Shaping a minibinder for ATP synthase subunit epsilon

A methionine near the very start of the target's chain offers a long, flexible, oily side chain for a binder to nestle against. The target is the epsilon subunit of F1 ATP synthase from Chloroflexota, and the site joins its N-terminal loop to nearby strands and loops. All structures here are computed, and the effect of each change is inferred from those models rather than measured.

Target sequence: MMADLPERMVLEVVTPEGVVLREKARELLVEASDGWIGILPGHAPLIARLKGGVLEYEGDDGRRHVTIGEGTLKVRPEKVTVLTRTAILR

Starting binder, 94 residues: NLVKRAVKYMTESKGSLPPALRAILDGDEKDLEKILEKLKKIYKKYPENEKEIRKEHAKVVLKVFKKLGIEYDDYELEMTVRLFIFYIKRILSE

This is the structural model for those sequences.
């Protein structure tokens, strides 16, 4: 009747200096060039451009924010990769 | 005000939404309003029990899919339900 989609996905934020963040996330909201994108575990593959702004996610320890620069969002059902020039954990 | 705020969030991300959900957003606002108002009530009835909220809200979403003749598969139903819950939770917490 309804699909059995995962409850978590891996969020990975990568800069030229390396992986800044690698955590399990239950949901993600990110500013993309065309507007805000909500990403949930199981989401169909998606590639989007990032204009710089806020990435918000819900992890096991609660809601967190990351300030990111321009880059690329790559979404797969159980993994989201943010490739960005800068990332500031909040 | 709830409906308008949810529509704004989902419209901004419309290109990333499942086709069935996009079809609801392109349709009569009254159908979207009904879905969201019923979700608000379900969410308050089952606090912290997202699996039960998903099951109950799927009944509401499925009824609208059938009313509008929207084609869907199991992925589109589940993801549509989860996305409605995602956006409603954010609005109710503001």
């Amino acid at each position: 009747m309804m699909a059995d989609l995962p409850e978590r996905m891996v969020l990975e934020v990568v800069t030229p200096e390396g992986v800044v963040l690698r955590e399990k996330a239950r949901e993600l909201l990110v500013e993309a060039s065309d507007g805000w994108i909500g990403i949930l575990p199981g989401h169909a593959p998606l590639i989007a451009r990032l204009k710089g702004g806020v990435l918000e996610y819900e992890g096991d320890d609660g809601r967190r924010h990351v300030t990111i620069g321009e880059g690329t969002l790559k979404v797969r059902p159980e993994k989201v990769t943010v490739l960005t020039r800068t990332a500031i954990l909040r | 005000n709830l409906v308008k705020r949810a529509v704004k969030y989902m419209t901004e991300s419309k290109g990333s939404l499942p086709p069935a959900l996009r079809a609801i957003l392109d349709g009569d606002e009254k159908d979207l309003e009904k879905i969201l108002e019923k979700l608000k009530k379900i969410y308050k009835k089952y606090p912290e029990n997202e699996k039960e909220i998903r099951k109950e809200h799927a009944k509401v979403v499925l009824k609208v899919f059938k009313k509008l003749g929207i084609e869907y598969d199991d992925y589109e139903l589940e993801m549509t339900v989860r996305l409605f819950i995602f956006y409603i939770k954010r609005i109710l917490s503001e």

Each round alters the baseline, the best design so far, which is initially the starting binder. Changes are always to the binder, and target residues are marked as such.

Problem 1. Y75 lies against target L5 and hydrogen-bonds to the backbone of target A44. R90 rests on target L29 and forms a salt bridge with target E56. Is Y75F/R90A tolerated without loss of predicted affinity?

Solution. No, predicted affinity falls sharply, and the model finds no reliable placement. Phenylalanine lacks the hydroxyl and alanine the charge, so either change could be responsible.

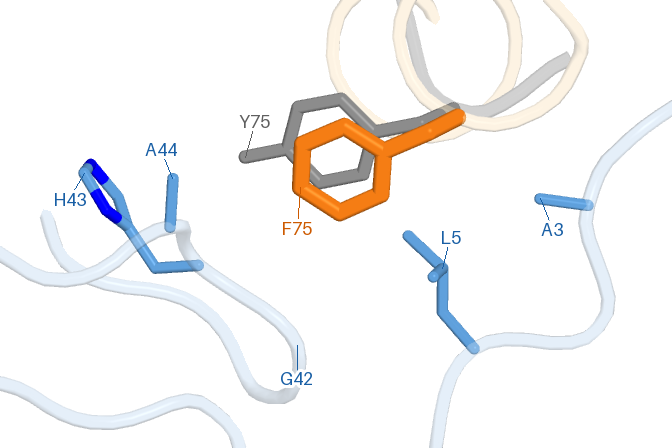
Y75F overlaid on the baseline pose near target L5 and A44, with the old side chain gray, the new one orange and target residues blue. Throughout, dashed lines are the polar contacts of just the one model drawn; some don't hold up in repeat predictions, and the text doesn't count them.

Problem 2. E12 grazes target D34, G35 and W36, while D74 sits against target M1, M2 and A3. R54 and R82 both pair with target E7, and R82 also hydrogen-bonds to the backbone of target L5 and P6. Is predicted binding diminished in E12M/R54Y/D74M/R82F?

Solution. Yes, greatly, and the arrangement becomes uncertain. Removing both positive partners of target E7 is a plausible cause.

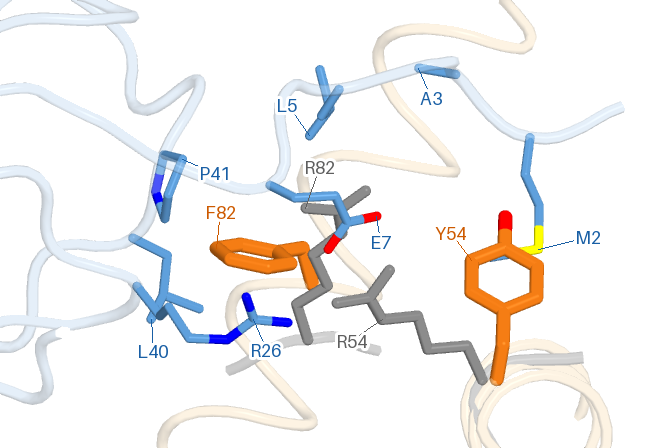
R82F and R54Y overlaid on the baseline pose near target L5 and E7.

Problem 3. V81 touches target M2, R82 holds the target's N-terminal loop, L83 meets target L40, and S93 brushes target R63. True or false: V81L/R82V/L83V/S93N is predicted to bind less tightly than the baseline.

Solution. True, by a wide margin, with no dependable pose. Valine cannot reproduce arginine's polar bonds, and consecutive valines may also weaken the helix.

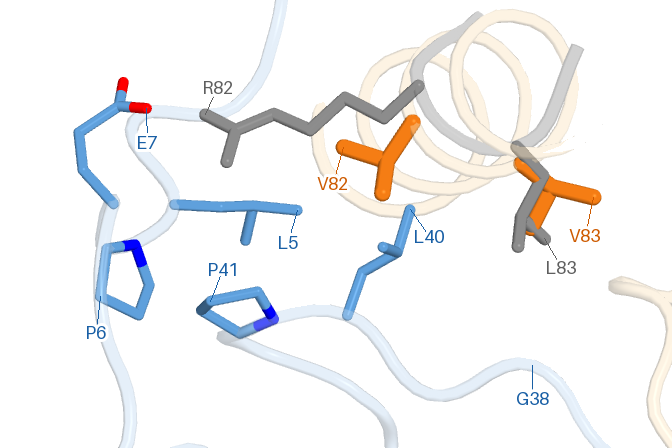
R82V and L83V overlaid on the baseline pose near target E7 and L40.

Problem 4. I am considering E12Y/R54K/D74R/R82I, which alters the light touch on target W36, the contact with target M1 to A3, and both partners of target E7. Is predicted binding better or worse?

Solution. Much worse, and the binder has no clear position. Lysine preserves the charge at 54, but isoleucine at 82 cannot hydrogen-bond through its side chain, which may matter more.

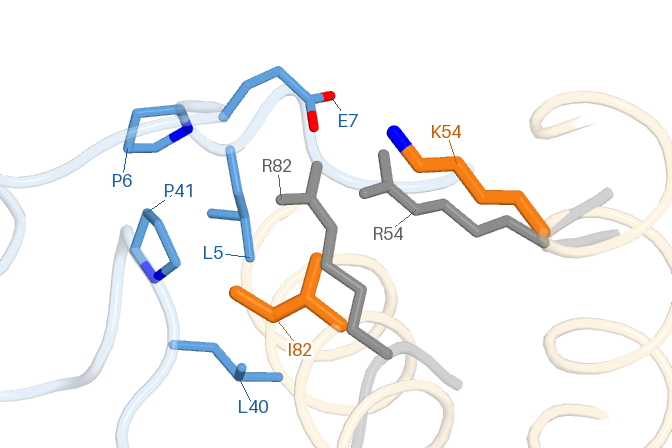
R82I and R54K overlaid on the baseline pose near target P6 and E7.

Problem 5. K51 has no lasting contact with the target, whereas Y75 reaches target L5 and A44. Is predicted affinity preserved in K51T/Y75I?

Solution. No, it drops steeply and no convincing complex forms. As in round 1, position 75 loses its hydroxyl, which suggests that the bond to target A44 matters, though neither round isolates it.

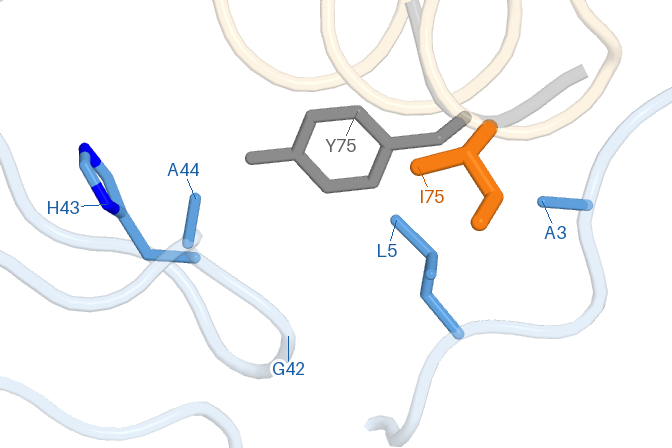
Y75I overlaid on the baseline pose near target L5, H43 and A44.

Problem 6. M79 nestles among target L5, L40 and G42, L83 also touches target L40, and R54 and R82 pair with target E7. Does R54Y/M79S/R82Q/L83F diminish predicted binding?

Solution. Yes, heavily, leaving the pose unresolved. Serine probably underfills the oily patch, and neither tyrosine nor glutamine supplies a positive charge.

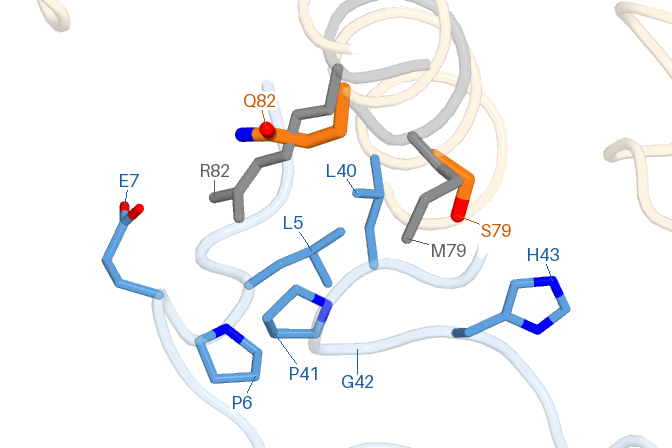
R82Q and M79S overlaid on the baseline pose near target L5, E7 and L40.

Problem 7. S13, in the first helix, only skims target W36 and I37. H57 makes no sustained target contact. True or false: S13A/H57F is predicted to bind less tightly than the baseline.

Solution. False; it is predicted to bind far more tightly and becomes the baseline. A13 now packs against target I37, while F57 stays off the interface. The Y87 hydrogen bond to target G38 and the R90 salt bridge to target E56 disappear. Alanine suits both a helix and a nonpolar neighbour, and phenylalanine may steady the binder's fold, but their shares cannot be separated.

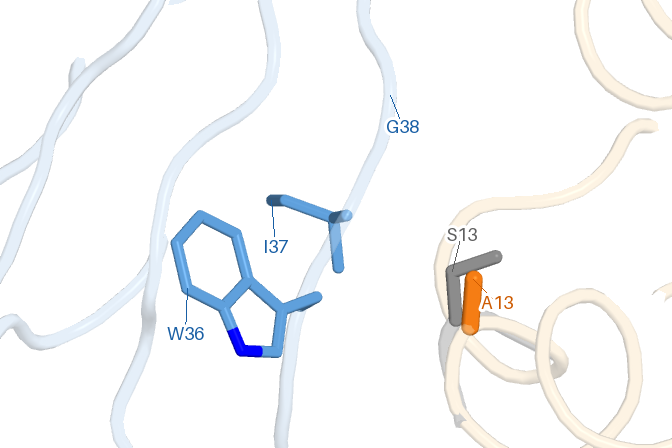
S13A beside target W36, I37 and G38.

Problem 8. In this baseline, E12 lies against target G35 and W36 and hydrogen-bonds to the latter's backbone. D74 meets target M1 to A3, while V7 and I85 have no regular target partner. Should I expect V7K/E12F/D74E/I85V to bind better or worse?

Solution. Worse; predicted binding drops, so S13A/H57F stays. E74 keeps the old contacts, including a backbone-to-backbone bond with target A3, but F12 merely grazes target D34 and G35. R90 regains target E56 while approaching the like charge of target R63. Losing the hold on target W36 is a likely cost.

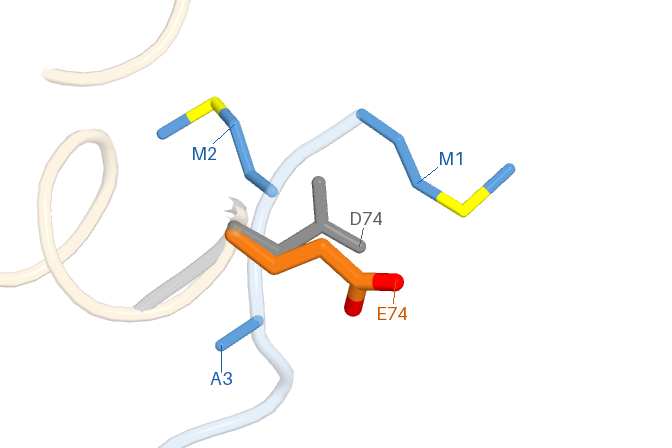
D74E beside target M1, M2 and A3.

Problem 9. A13 touches target I37, and L77 touches target M2. Is A13L/L77V tolerated without loss of predicted affinity?

Solution. No, the predicted loss is large and the placement unreliable. Leucine may be too bulky where alanine fits, or valine may fall short of target M2.

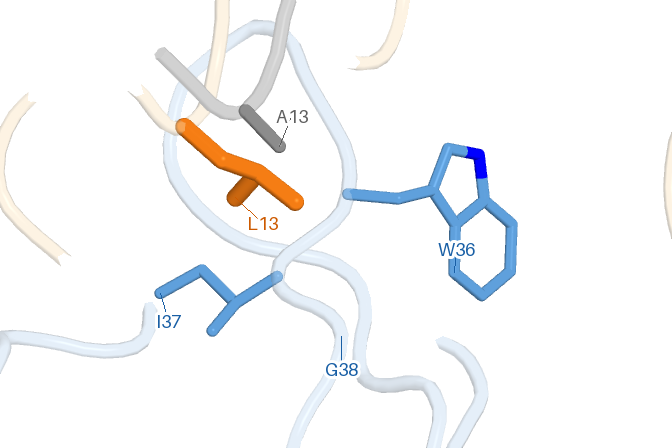
A13L beside target W36, I37 and G38.

Problem 10. E12 bonds to the backbone of target W36, and R82 engages target L5, P6 and E7. Is predicted binding diminished in E12K/R82N?

Solution. Yes, severely, with no trustworthy pose. Lysine cannot accept a hydrogen bond as glutamate does, and asparagine is short and neutral, so both attachments may suffer.

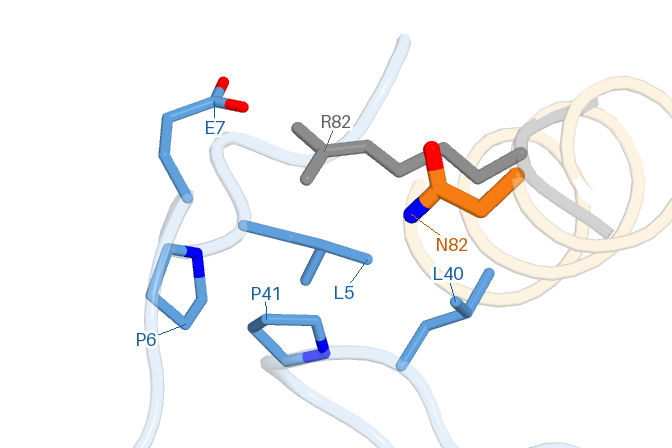
R82N overlaid on the baseline pose near target L5, P6 and E7.

Problem 11. D74 adjoins target M1 to A3, and R82 holds target L5 to E7. True or false: D74E/R82L is predicted to bind less tightly than the baseline.

Solution. True, far less tightly, and the model cannot settle on a complex. Because D74E kept its contacts in round 8, suspicion falls on leucine, which lacks arginine's charge and hydrogen-bond donors.

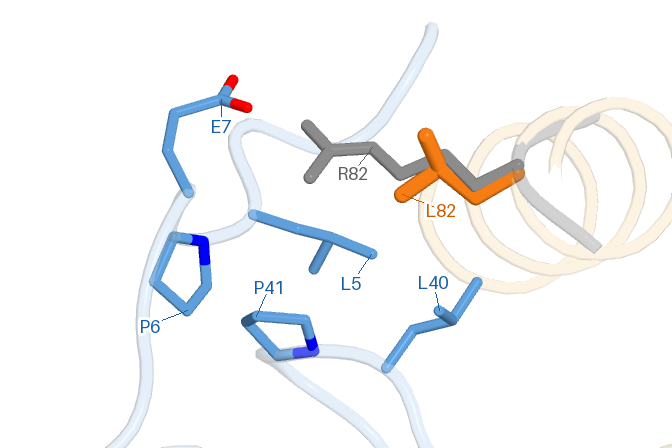
R82L overlaid on the baseline pose near target L5, P6 and E7.

Problem 12. E12 and A13 touch target W36 and I37 respectively, E78 lies along target M2, A3 and L5, and K89 pairs with target E27. If I order E12H/A13V/E78K/K89G, is predicted binding better or worse?

Solution. Far worse, without a credible pose. Glycine removes a salt bridge and loosens helices, valine may crowd position 13, and the charge at 78 is reversed. Any of these could contribute.

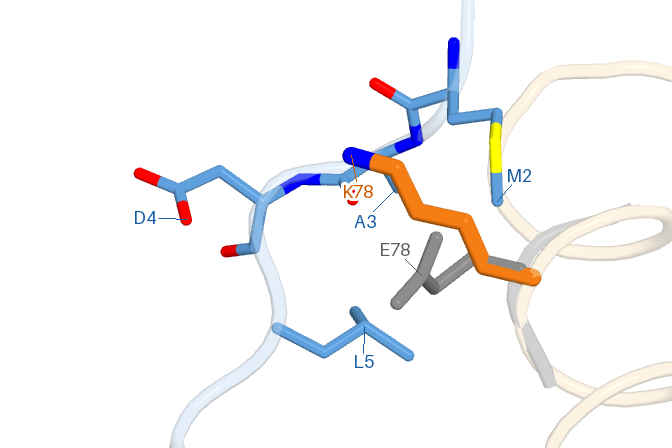
E78K overlaid on the baseline pose near target M2, A3, D4 and L5.

Problem 13. F86 covers target E27, L29, G38 and L40, and K89 pairs with target E27. D74 and E78 line the target's N-terminus. Is D74E/E78D/F86Y/K89R tolerated without loss of predicted affinity?

Solution. No, predicted affinity plunges and the docking is uncertain, although every change is conservative. Aspartate may lack the reach needed at 78, or tyrosine's hydroxyl may fit poorly in a largely nonpolar spot.

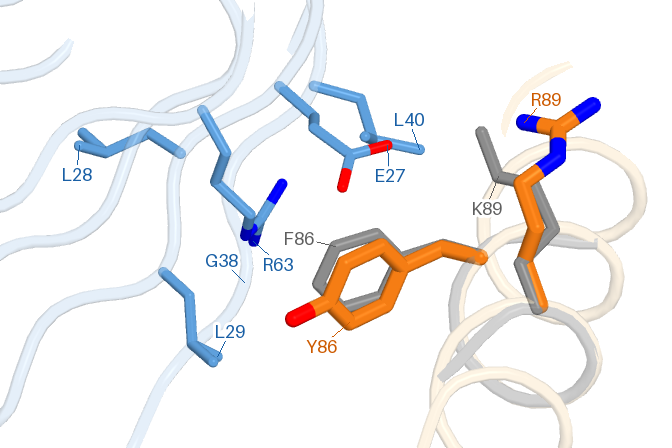
F86Y and K89R overlaid on the baseline pose near target E27, L29 and L40.

Problem 14. L83 rests on target L40, while K44, L68 and I91 make no persistent target contact. Is predicted binding diminished in K44E/L68M/L83M/I91A?

Solution. No, it is enhanced, and this variant becomes the baseline. M83 still meets target L40, and the other three remain off the interface. Y87 recovers its bond to the backbone of target G38, while Y75 loses a contact with target H43. Flexible methionine may let its neighbour settle, but the other changes could act through the fold.

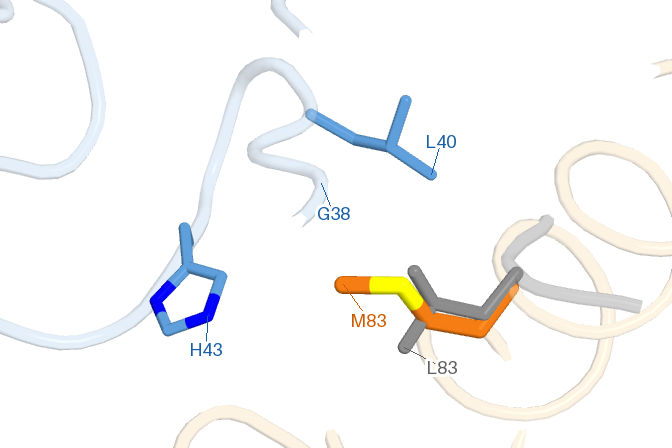
L83M beside target G38, L40 and H43.

Problem 15. E12 holds target W36, E78 lines target M2, A3 and L5, F86 covers target L29 and L40, and K89 pairs with target E27. True or false: E12Y/E78D/F86Y/K89M is predicted to bind less tightly than the baseline.

Solution. True, much less tightly, with no secure placement. E78D and F86Y recur from round 13 and remain suspects, though polar side chains at 12 and 89 are replaced too.

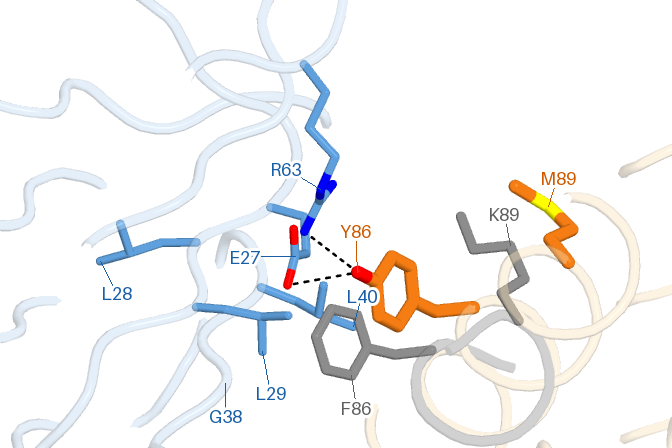
F86Y and K89M beside target E27, L29 and L40.

Problem 16. R82 grips target L5 to E7, and F86 spans target L29 and L40. Would R82P/F86K be expected to bind better or worse?

Solution. Far worse in the prediction, and the binder adopts a different pose. P82 only brushes target P16, and K86 has no stable partner. Proline probably disrupts the helix, while lysine is a poor match for the leucine patch.

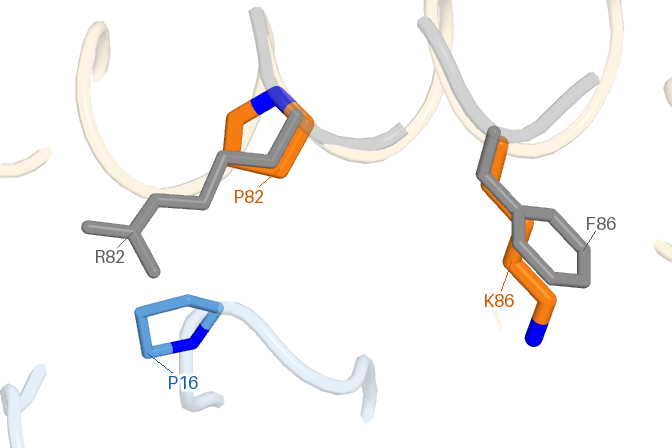
R82P and F86K with target P16, the baseline binder being laid onto the variant's pose.

Problem 17. R54 pairs with target E7 and K89 with target E27, while D74 and V81 both touch target M2. Does R54Y/D74T/V81A/K89E retain predicted affinity?

Solution. No, it is greatly reduced and the pose is doubtful. Both salt bridges lose their positive member, and E89 may repel target E27. Alanine also offers target M2 less surface.

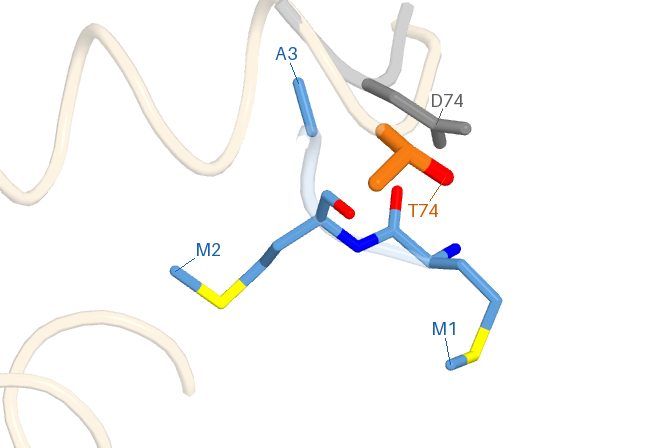
D74T overlaid on the baseline pose near target M1, M2 and A3.

Problem 18. D74 meets target M1 to A3, F86 covers target E27, L29, G38 and L40, Y87 bonds to target G38, and K89 pairs with target E27. Is predicted binding diminished in D74P/F86M/Y87F/K89M?

Solution. Yes, greatly. P74 keeps its contacts, including the backbone bond, and M86 keeps all but target G38. F87 and M89 lose their partners, and E12 releases target G35 and W36, although R90 regains target E56. The missing hydroxyl, charge and ring at 86 probably outweigh that gain.

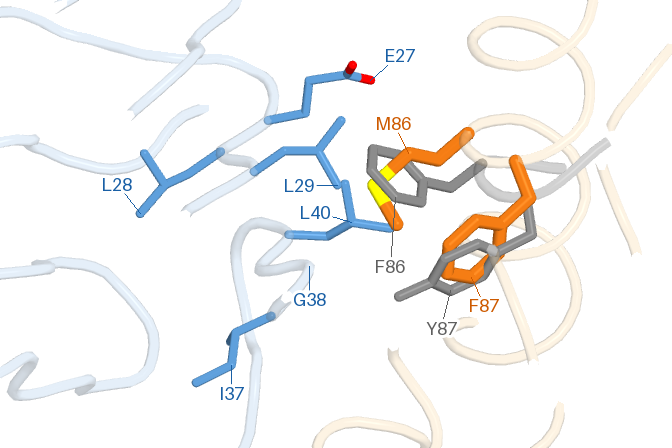
F86M and Y87F beside target L29, G38 and L40.

The best design comes from round 14 and carries S13A/K44E/H57F/L68M/L83M/I91A. Its modelled interface is confident, and it is predicted to bind far better than the starting binder.

Final binder: NLVKRAVKYMTEAKGSLPPALRAILDGDEKDLEKILEKLKKIYEKYPENEKEIRKEFAKVVLKVFKKMGIEYDDYELEMTVRMFIFYIKRALSE

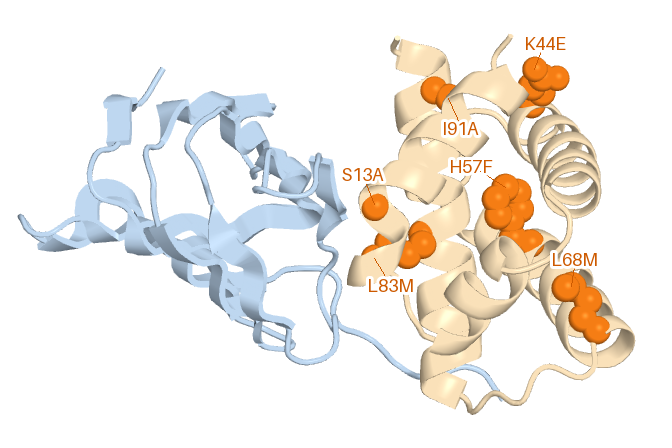
The final complex, with the target pale blue, the binder pale orange and side chains that differ from the start as orange spheres.

The predictions favor preserving the binder's last helix, which carries most of the interface. They favor arginine at 82, aided by R54, for the target's L5 to E7 loop, and lysine at 89 for target E27. Target M2 suits nonpolar neighbours such as L77 and V81, along with the long side chain of E78. The patch around target L29 and L40 suits M79, M83 and F86, while tyrosines at 75 and 87 supply hydrogen bonds to the target's backbone. Position 74 keeps its backbone bond with several different side chains.

In the first helix, the predictions favor glutamate at 12 for target W36 and a small alanine at 13 for target I37. They argue against adding bulk at 13, shortening 78, replacing the ring at 86 or its nonpolar tip, and removing the positive charges or tyrosine hydroxyls at these contacts. Since every round combines changes, these preferences remain inferences.